# A nanobody against a copper-binding protein from Burkholderiaceae

How do you grip a surface made largely of flexible methionines and small nonpolar residues, with long charged side chains among them? Such a site offers plenty of carbon to cover, but burying a polar group without a partner carries a cost. That was the problem posed by our target, a plastocyanin/azurin family copper-binding protein from Burkholderiaceae. Every structure and binding outcome here was predicted by computer, and none was measured.

The target sequence, possibly one domain of the protein: MQGHMQTQTQSPNAAVIRNFMFMPMAMTVKAGSTVTWKNLDGEPHTVVNDAGMFRSAALDQNDTYQFRFDKPGIYKIFCGIHPNMKQTITVQ

The starting nanobody: QVQLQESGGGLVQPGGSLRLSCIASGRTSSINAMGWFRQVPGKERTFVSGIMWESGETYYVNSVKGRFTISRDRAKNTVYLQMNSLKPEDTAVYYCAALDLAEFEMYWGQGTQVTVSS

The predicted pose of the binder on its target:
Amino acid sequence: MQGHMQTQTQSPNAAVIRNFMFMPMAMTVKAGSTVTWKNLDGEPHTVVNDAGMFRSAALDQNDTYQFRFDKPGIYKIFCGIHPNMKQTITVQ
Amino acid sequence: QVQLQESGGGLVQPGGSLRLSCIASGRTSSINAMGWFRQVPGKERTFVSGIMWESGETYYVNSVKGRFTISRDRAKNTVYLQMNSLKPEDTAVYYCAALDLAEFEMYWGQGTQVTVSS
């Protein structure tokens, strides 16, 4: 039996947008982390916090957006062009 | 440079079951998630189910909840989709996908046909 304790690995501070989805749909990052989103769709998308703390410009294919999360909390993200596209980022 | 190989598709009657498998090979150490999409001719690929590789957290589109179950075997770099209570609207080509967030890439298999018909 492989009994080694694996180090708890947080997901990279990264997400992609593909097939009209944020991937991963939920992620946890440490306070002070910068998250990078990359749009892999041919359609434009935005990264918008529902509380209005940030909003990206339209991201064409392969464009990126970055935001630094300094304060702990739960941040709801959506695409302003396609509002049913949602993501949750927990900062702790 | 991740290669994905699906298997397990086929023809089944409504109400039947199939189990899809997908084996990842190549640079698999950076895979963060794997999952399944499906495509009907003339339409875009749509999400079916996904699993986060380390945590095992699962996701499903509403139309398959309670009928499909995704699982993984990390030792074999394999993801499975158990499809129960199949309906004609589940007929599609099913594609395995892998997400590599370090490279901002998605990788795709070649697809396996699932046909649900009398």

Numbering runs sequentially along each chain, without an antibody scheme.

At the start, the binder's CDR3 laid L99, L101, F104 and M106 across a face that included the target's A14, V16, R18, M23 and P24. From CDR2, M52 met the target's P24 and Y59 its M25. Framework residues F37, F47 and W108 covered the target's N19, M21, M23 and R18, and the binder's R45 made a backbone hydrogen bond with N19. Each variant was built on the running best and compared with it, and all substitutions were in the binder.

## CDR3 and the neighbouring loops

We begin with E54N and F104Y, which together left the predicted hold on the target neither tighter nor looser. Tyrosine covered the same target residues as phenylalanine, A14, V16, T36 and K38, so the site apparently had room for a hydroxyl on the ring. In CDR2, E54 had only grazed the target's Q8 and T9, and asparagine made no lasting contact. The starting design remained the running best.

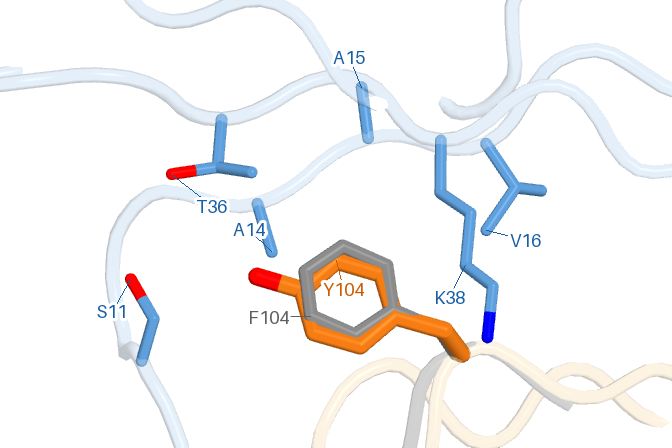
F104Y near the target's A14, V16, T36 and K38, with the old side chain in gray, the new one in orange and target residues in blue. Only one of the repeated predictions is pictured each time, with dashes for its possible hydrogen bonds; the discussion ignores those that don't recur across predictions.

The binder carrying A102W was predicted to outperform the running best. Alanine at this CDR3 position had made no consistent contact, whereas tryptophan lay against the target's S11 and P12. A broad aromatic ring is a natural partner for proline, and that added surface probably explained the gain. W102 was carried forward.

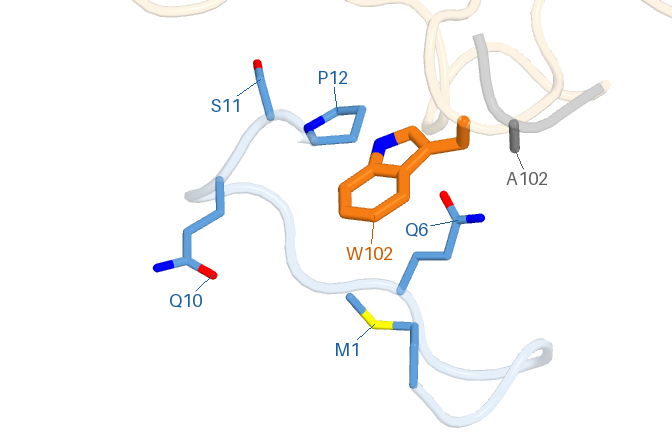
A102W beside the target's Q10, S11 and P12.

For S30V, the model returned essentially unaltered binding. Neither serine nor valine at this CDR1 position settled against the target, so the extra nonpolar surface seemingly had nothing to cover. The running best stood.

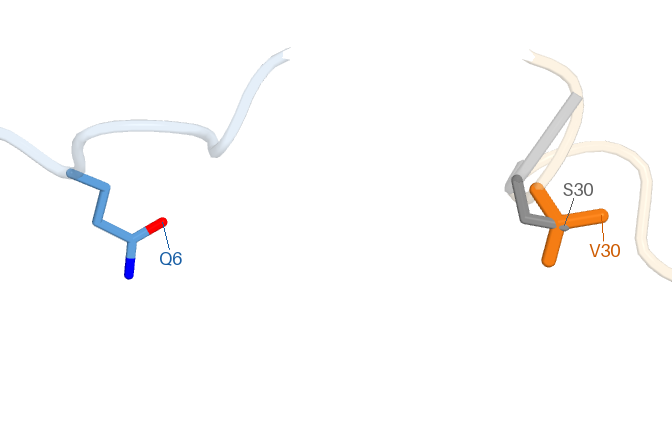
S30V with the target's Q6.

Next came S30I with F104L, and the predicted hold was far looser. The model could not place this variant reliably, so we had no new contacts to read. S30 had been away from the interface and had tolerated valine, which turns suspicion toward the lost ring over the target's A14, V16, T36 and K38. Leucine is hydrophobic too, but lacks that flat face. The pair was dropped.

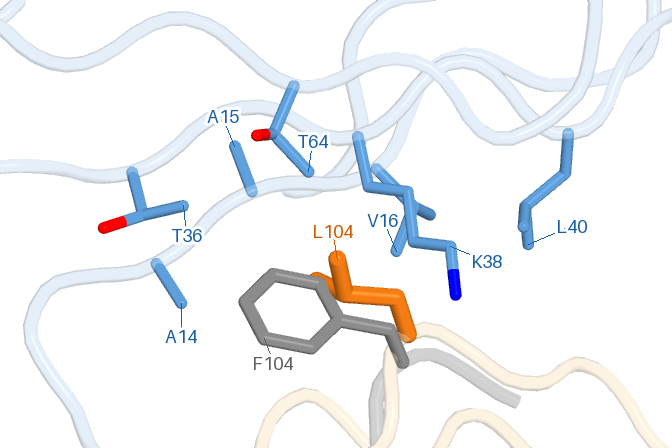
F104L laid onto the earlier design's pose, near the target's A14, V16, T36 and K38.

A variant with D100S and W102A was predicted to bind less well than the running best. Alanine gave up tryptophan's contact with the target's S11 and only brushed P12, undoing the earlier gain. Position 100 had no regular partner as aspartate or serine, so the missing ring was the simplest explanation. W102 stayed.

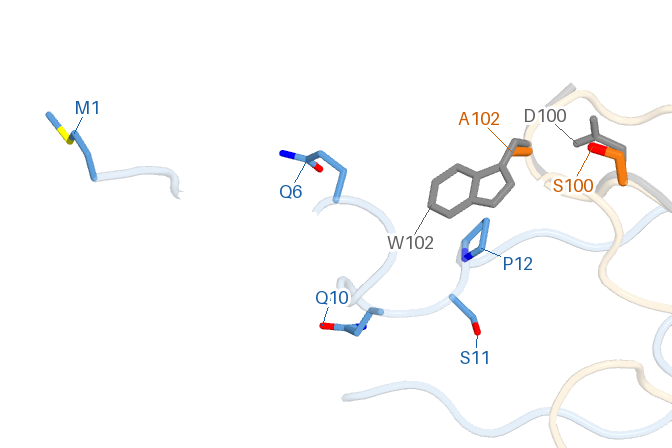
W102A and D100S, with the target's Q10, S11 and P12.

The model also gave impaired binding for N32D with W102E. Glutamate lost the ring's contacts with the target's S11 and P12, plausibly because a carboxylate prefers water to a proline surface. In CDR1, N32 had lightly touched both residues, and aspartate grazed only P12. Either substitution could have contributed, and neither was kept.

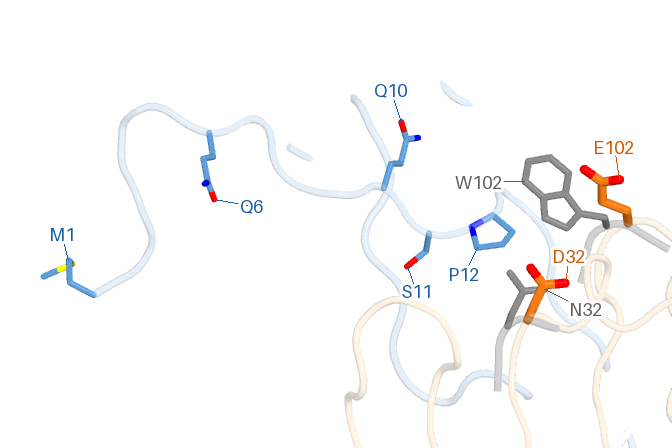
W102E and N32D around the target's S11 and P12.

## CDR2 and the strand face

With M52I and D100S, the predicted hold loosened. The binder's M52 had rested on the target's P24, and the shorter, branched isoleucine did not maintain that contact. Methionine's reach may have mattered. Position 100 again stayed clear of the target, but D100S was never tried alone, so an effect on the shape of CDR3 remained possible. The running best was unchanged.

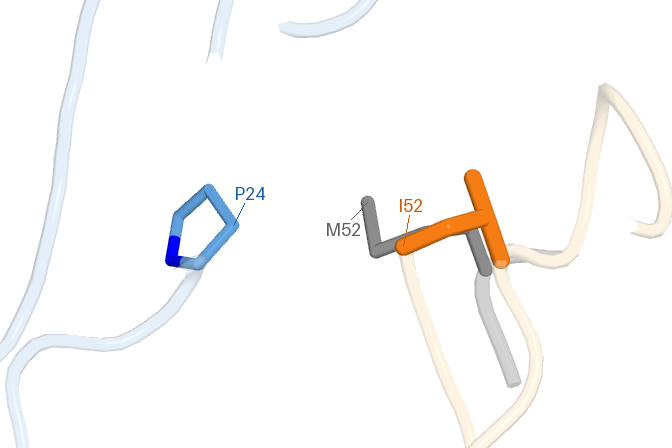
M52I next to the target's P24.

Carrying Y59R and L99D, the binder fell far short of the running best in predicted binding, and no trustworthy pose emerged. Y59 had covered the target's M25, and L99 its V16 and M23. Both substitutions put a charge where nonpolar surfaces had met, a likely penalty, though we could not apportion it. Both were discarded.

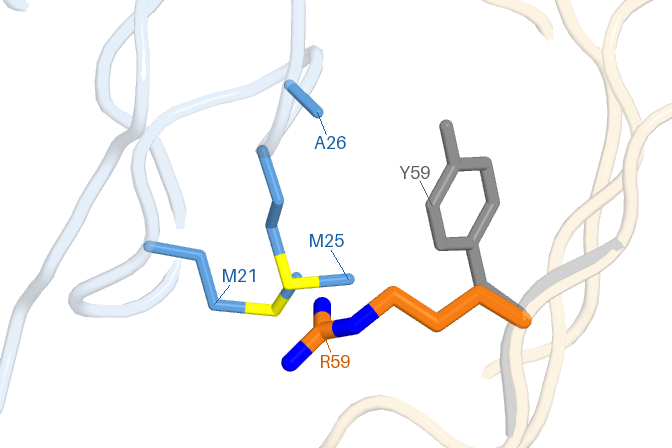
Y59R laid onto the earlier design's pose, near the target's M21, M25 and A26.

For W53I with E54I, the model returned improved binding. E54 had just skimmed the target's Q8, while isoleucine settled against T9, whose methyl group offers a small nonpolar foothold. Position 53 made no persistent contact before or after, although removing a bulky tryptophan might have let the loop sit differently. Neither substitution could claim the gain alone, and both joined W102 in the running best.

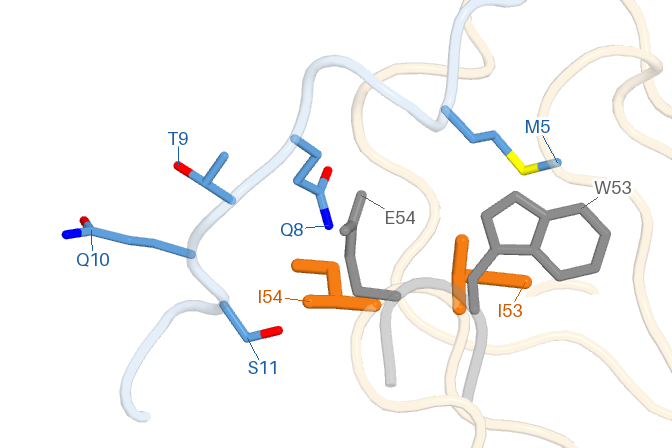
E54I and W53I near the target's M5, Q8, T9 and Q10.

Then came T28I with F104Q, and the predicted hold became far looser, with no dependable placement of the binder. T28, in CDR1, had lacked a regular partner. Glutamine, however, put a polar amide where the ring had covered the target's A14, V16, T36 and K38. Having seen tyrosine tolerated and the leucine variant fare badly, we could reasonably infer a preference for an aromatic at 104. The pair was set aside.

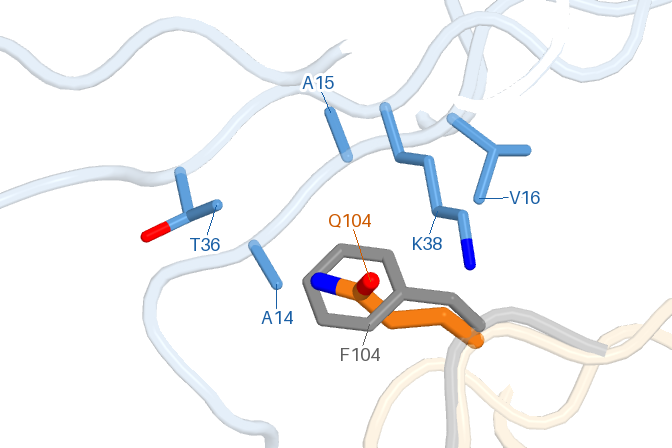
F104Q laid onto the earlier design's pose, by the target's A14, V16, T36 and K38.

The binder carrying I54E and E57T roughly matched the running best in predicted binding. Restoring glutamate at 54 traded the contact with the target's T9 for a glancing one with Q10, and threonine at 57 lost a faint touch on A26. So the T9 contact seemed dispensable here, unless E57T offset its loss, and the earlier gain may have owed something to W53I. The running best kept I54 and E57.

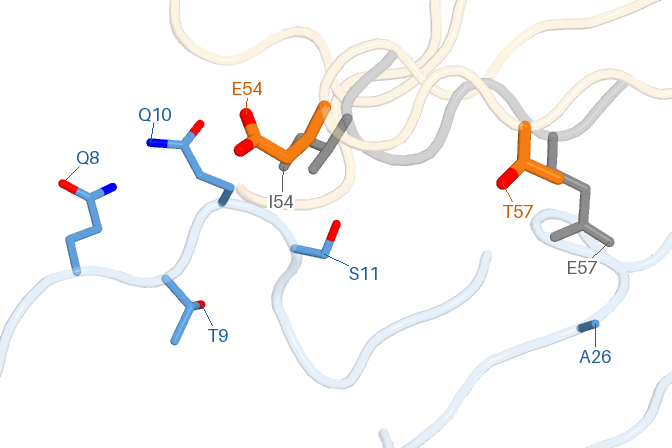
I54E and E57T, with the target's T9, Q10 and A26.

## CDR1 and its surroundings

For R27L with T28I, the model gave improved binding. Where threonine had found no partner, I28 lay against G3 and M5 near the target's N-terminus. Position 27 stayed out of contact. Elsewhere, the binder's I31 and framework R74 also closed on M5, and its S29 gained a backbone hydrogen bond with the target's Q8.

Enclosing that methionine plausibly drove the gain, though R27L could have helped by reshaping the loop. Notice, too, that T28I had appeared in the poor F104Q variant, which strengthened the case against that glutamine. L27 and I28 were both carried forward.

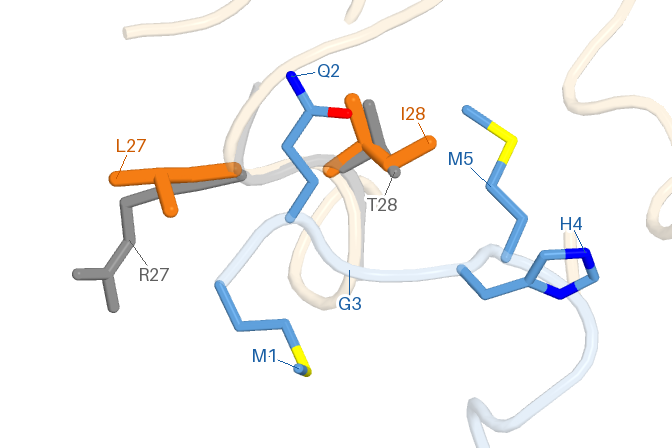
T28I and R27L beside the target's G3, H4 and M5.

N32D, now on its own, made the predicted hold far looser and left the pose uncertain. N32 had only skirted the target's Q8, Q10, S11 and P12, so lost contacts hardly explained the size of the effect. Aspartate has nearly the same shape, but adds a charge and removes a hydrogen-bond donor, which may have been costly so near the interface. It could also have contributed to the earlier decline alongside W102E. N32 stayed.

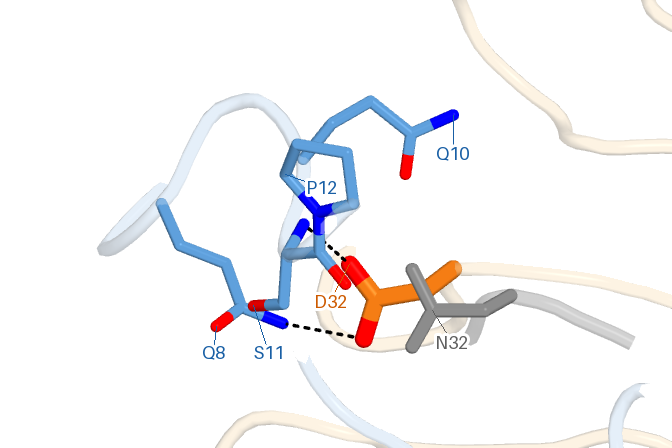
N32D among the target's Q8, Q10, S11 and P12.

With W102A alone, the binder was predicted to underperform the running best by a wide margin. By now tryptophan spanned the target's Q10, S11 and P12, and alanine merely grazed P12. The binder's S29, I31 and I54 also lost their hold on the target's Q8. New backbone hydrogen bonds from S29 to the target's Q6 and T7, and a contact between binder I53 and Q6, did not compensate. The ring may therefore have helped position the whole N-terminal stretch, and it was retained.

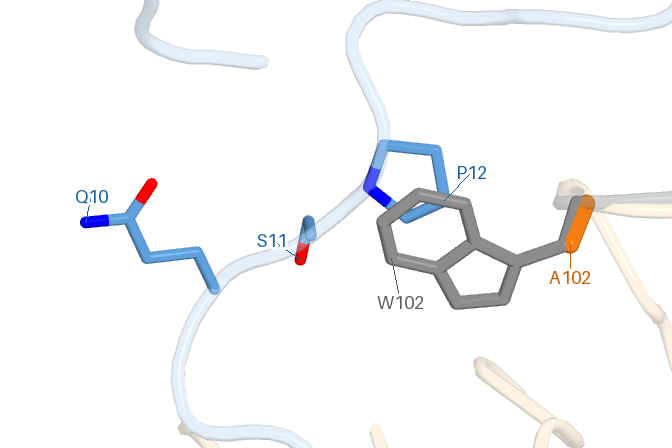
W102A facing the target's Q10, S11 and P12.

The model returned impaired binding for S29T with I54M. Threonine paired its backbone with the target's Q6 and T7, replacing serine's bond to Q8. Methionine met Q6, where isoleucine had covered Q8, T9 and Q10. The binder's N77 gained contact with the target's M5, but R74 lost both its contact and its hydrogen bond there, and I31 lost its bond to Q8. The stretch seemed to have shifted into a poorer arrangement, and neither substitution was kept.

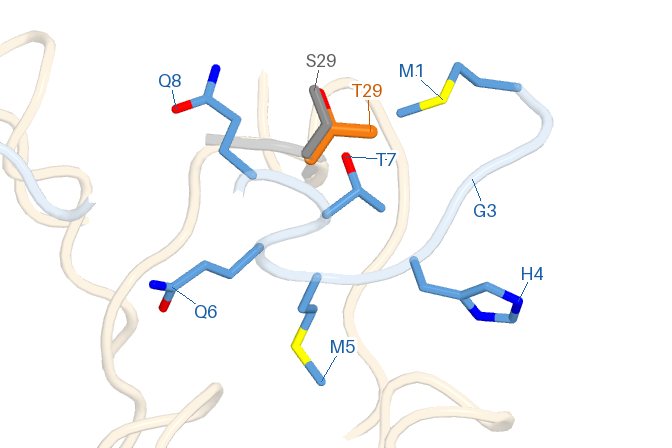
S29T along the target's M5, Q6, T7 and Q8.

I54L with E57D also loosened the predicted hold. Leucine still reached the target's T9 and Q10 but no longer Q8, and the shorter aspartate lost the slight touch on A26. Again the binder's I31 lost its bond to Q8, and R74 let go of M5. Isoleucine's branching may have suited the newly engaged stretch better, although E57D shared the suspicion. The running best stood.

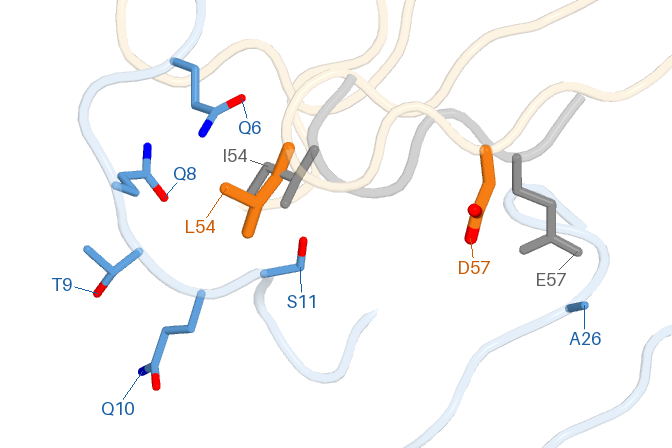
I54L and E57D, with the target's Q8, T9, Q10 and A26.

The binder carrying S29L was predicted to bind less well than the running best. Leucine preserved the backbone hydrogen bond with the target's Q8 and even added contact with G3. But the neighbouring I28 came away from the target's M5. Extra bulk had apparently bought a minor contact at the expense of a more useful one, so S29 stayed.

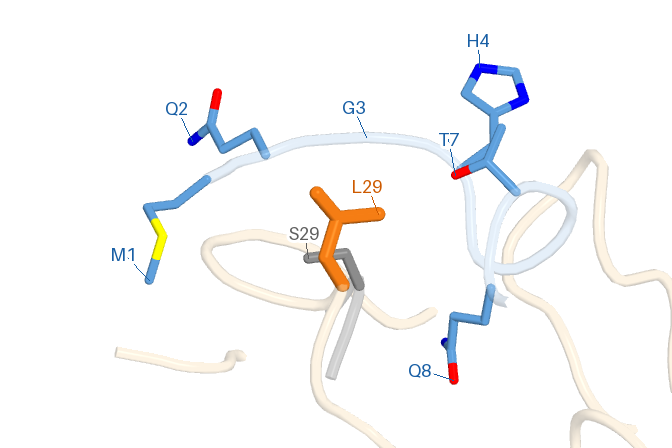
S29L near the target's G3, T7 and Q8.

For G26L with L27H, the model gave severely impaired binding. The binder's G26 had formed a main-chain hydrogen bond with the target's G3, and neither new residue held a contact. I28 lost the target's G3 and M5, and I31 lost M5 too. Glycine can adopt backbone angles that leucine cannot, so the loop may have been distorted, though histidine could also have played a part. The pair was dropped.

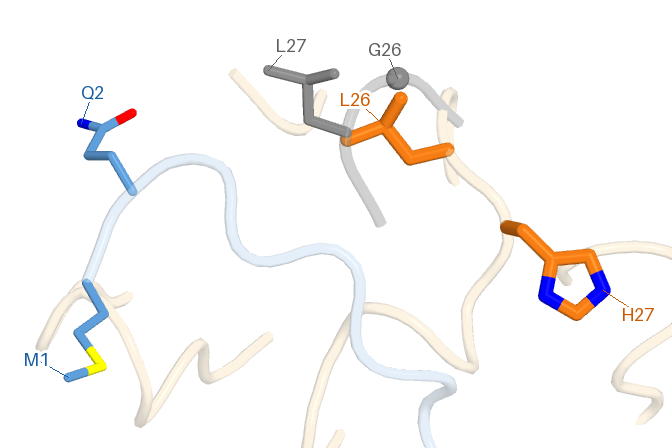
G26L and L27H near the target's M1 and Q2.

With I31L and I54Q, the predicted hold was far looser. Leucine kept neither I31's contact with the target's M5 nor its backbone hydrogen bond with Q8. Glutamine only brushed T9 and S11, where isoleucine had covered Q8 through Q10. The binder's I28 and S29 lost their partners as well. These contacts appeared to depend on one another, though we could not say which substitution undid them. Neither was kept.

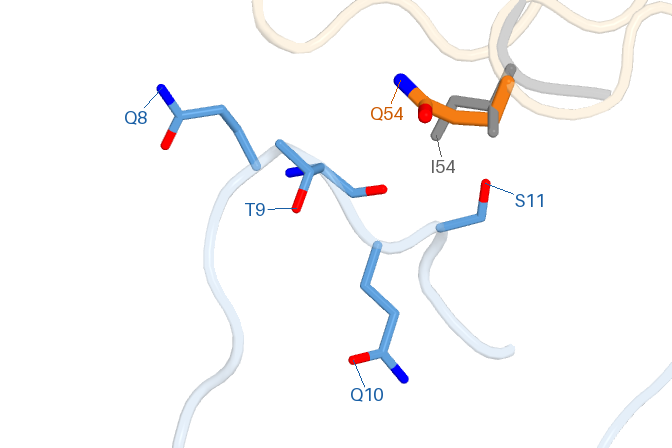
I54Q beside the target's Q8, T9, Q10 and S11.

## What this target wants

The overall best design carried R27L, T28I, W53I, E54I and A102W. Its predicted binding was far better than that of the start, and its interface was modelled with confidence.

Its sequence: QVQLQESGGGLVQPGGSLRLSCIASGLISSINAMGWFRQVPGKERTFVSGIMIISGETYYVNSVKGRFTISRDRAKNTVYLQMNSLKPEDTAVYYCAALDLWEFEMYWGQGTQVTVSS

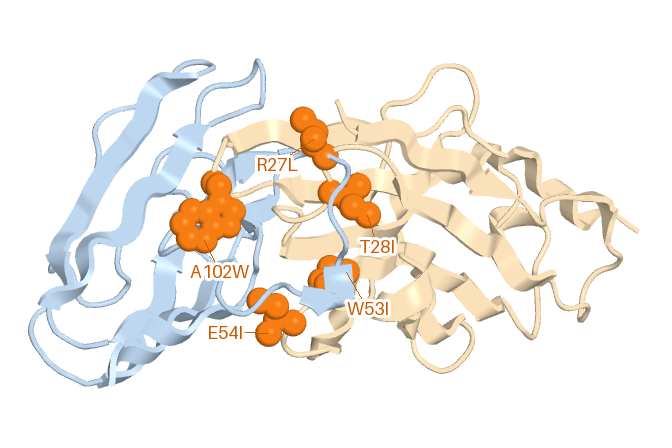
The whole final complex, with the target in pale blue, the binder in pale orange and the side chains that differ from the start as orange spheres.

The predictions favored nonpolar cover over the target's strand face and nearby loops. That meant an aromatic at binder position 104 over A14 and V16, leucine at 99 against V16 and M23, methionine at 52 on P24, and tyrosine at 59 on M25, although these preferences came from paired substitutions. The binder's L101, M106, F37, F47 and W108 completed that surface and were never varied. The best-supported choice was tryptophan at 102, against the target's Q10, S11 and P12.

They also favored a cradle for the target's N-terminal stretch. The binder's I28, I31, M34, I53 and R74 surrounded M5, while I54 lay along Q8 to Q10. Hydrogen bonds involving backbone atoms tied the binder's G26, S29, I31, R74 and N77 to the target's G3, M5 and Q8. Small residues appeared to suit this arrangement, glycine at 26 and serine at 29, along with neutral asparagine at 32.

What the predictions argued against was shrinking 102, losing the ring at 104, placing aspartate at 32, or putting charges onto the methionine-rich face. Once the cradle had formed, even variants with conservative swaps around it fared worse, so the model appeared to favor a precise fit over simply adding hydrophobic bulk.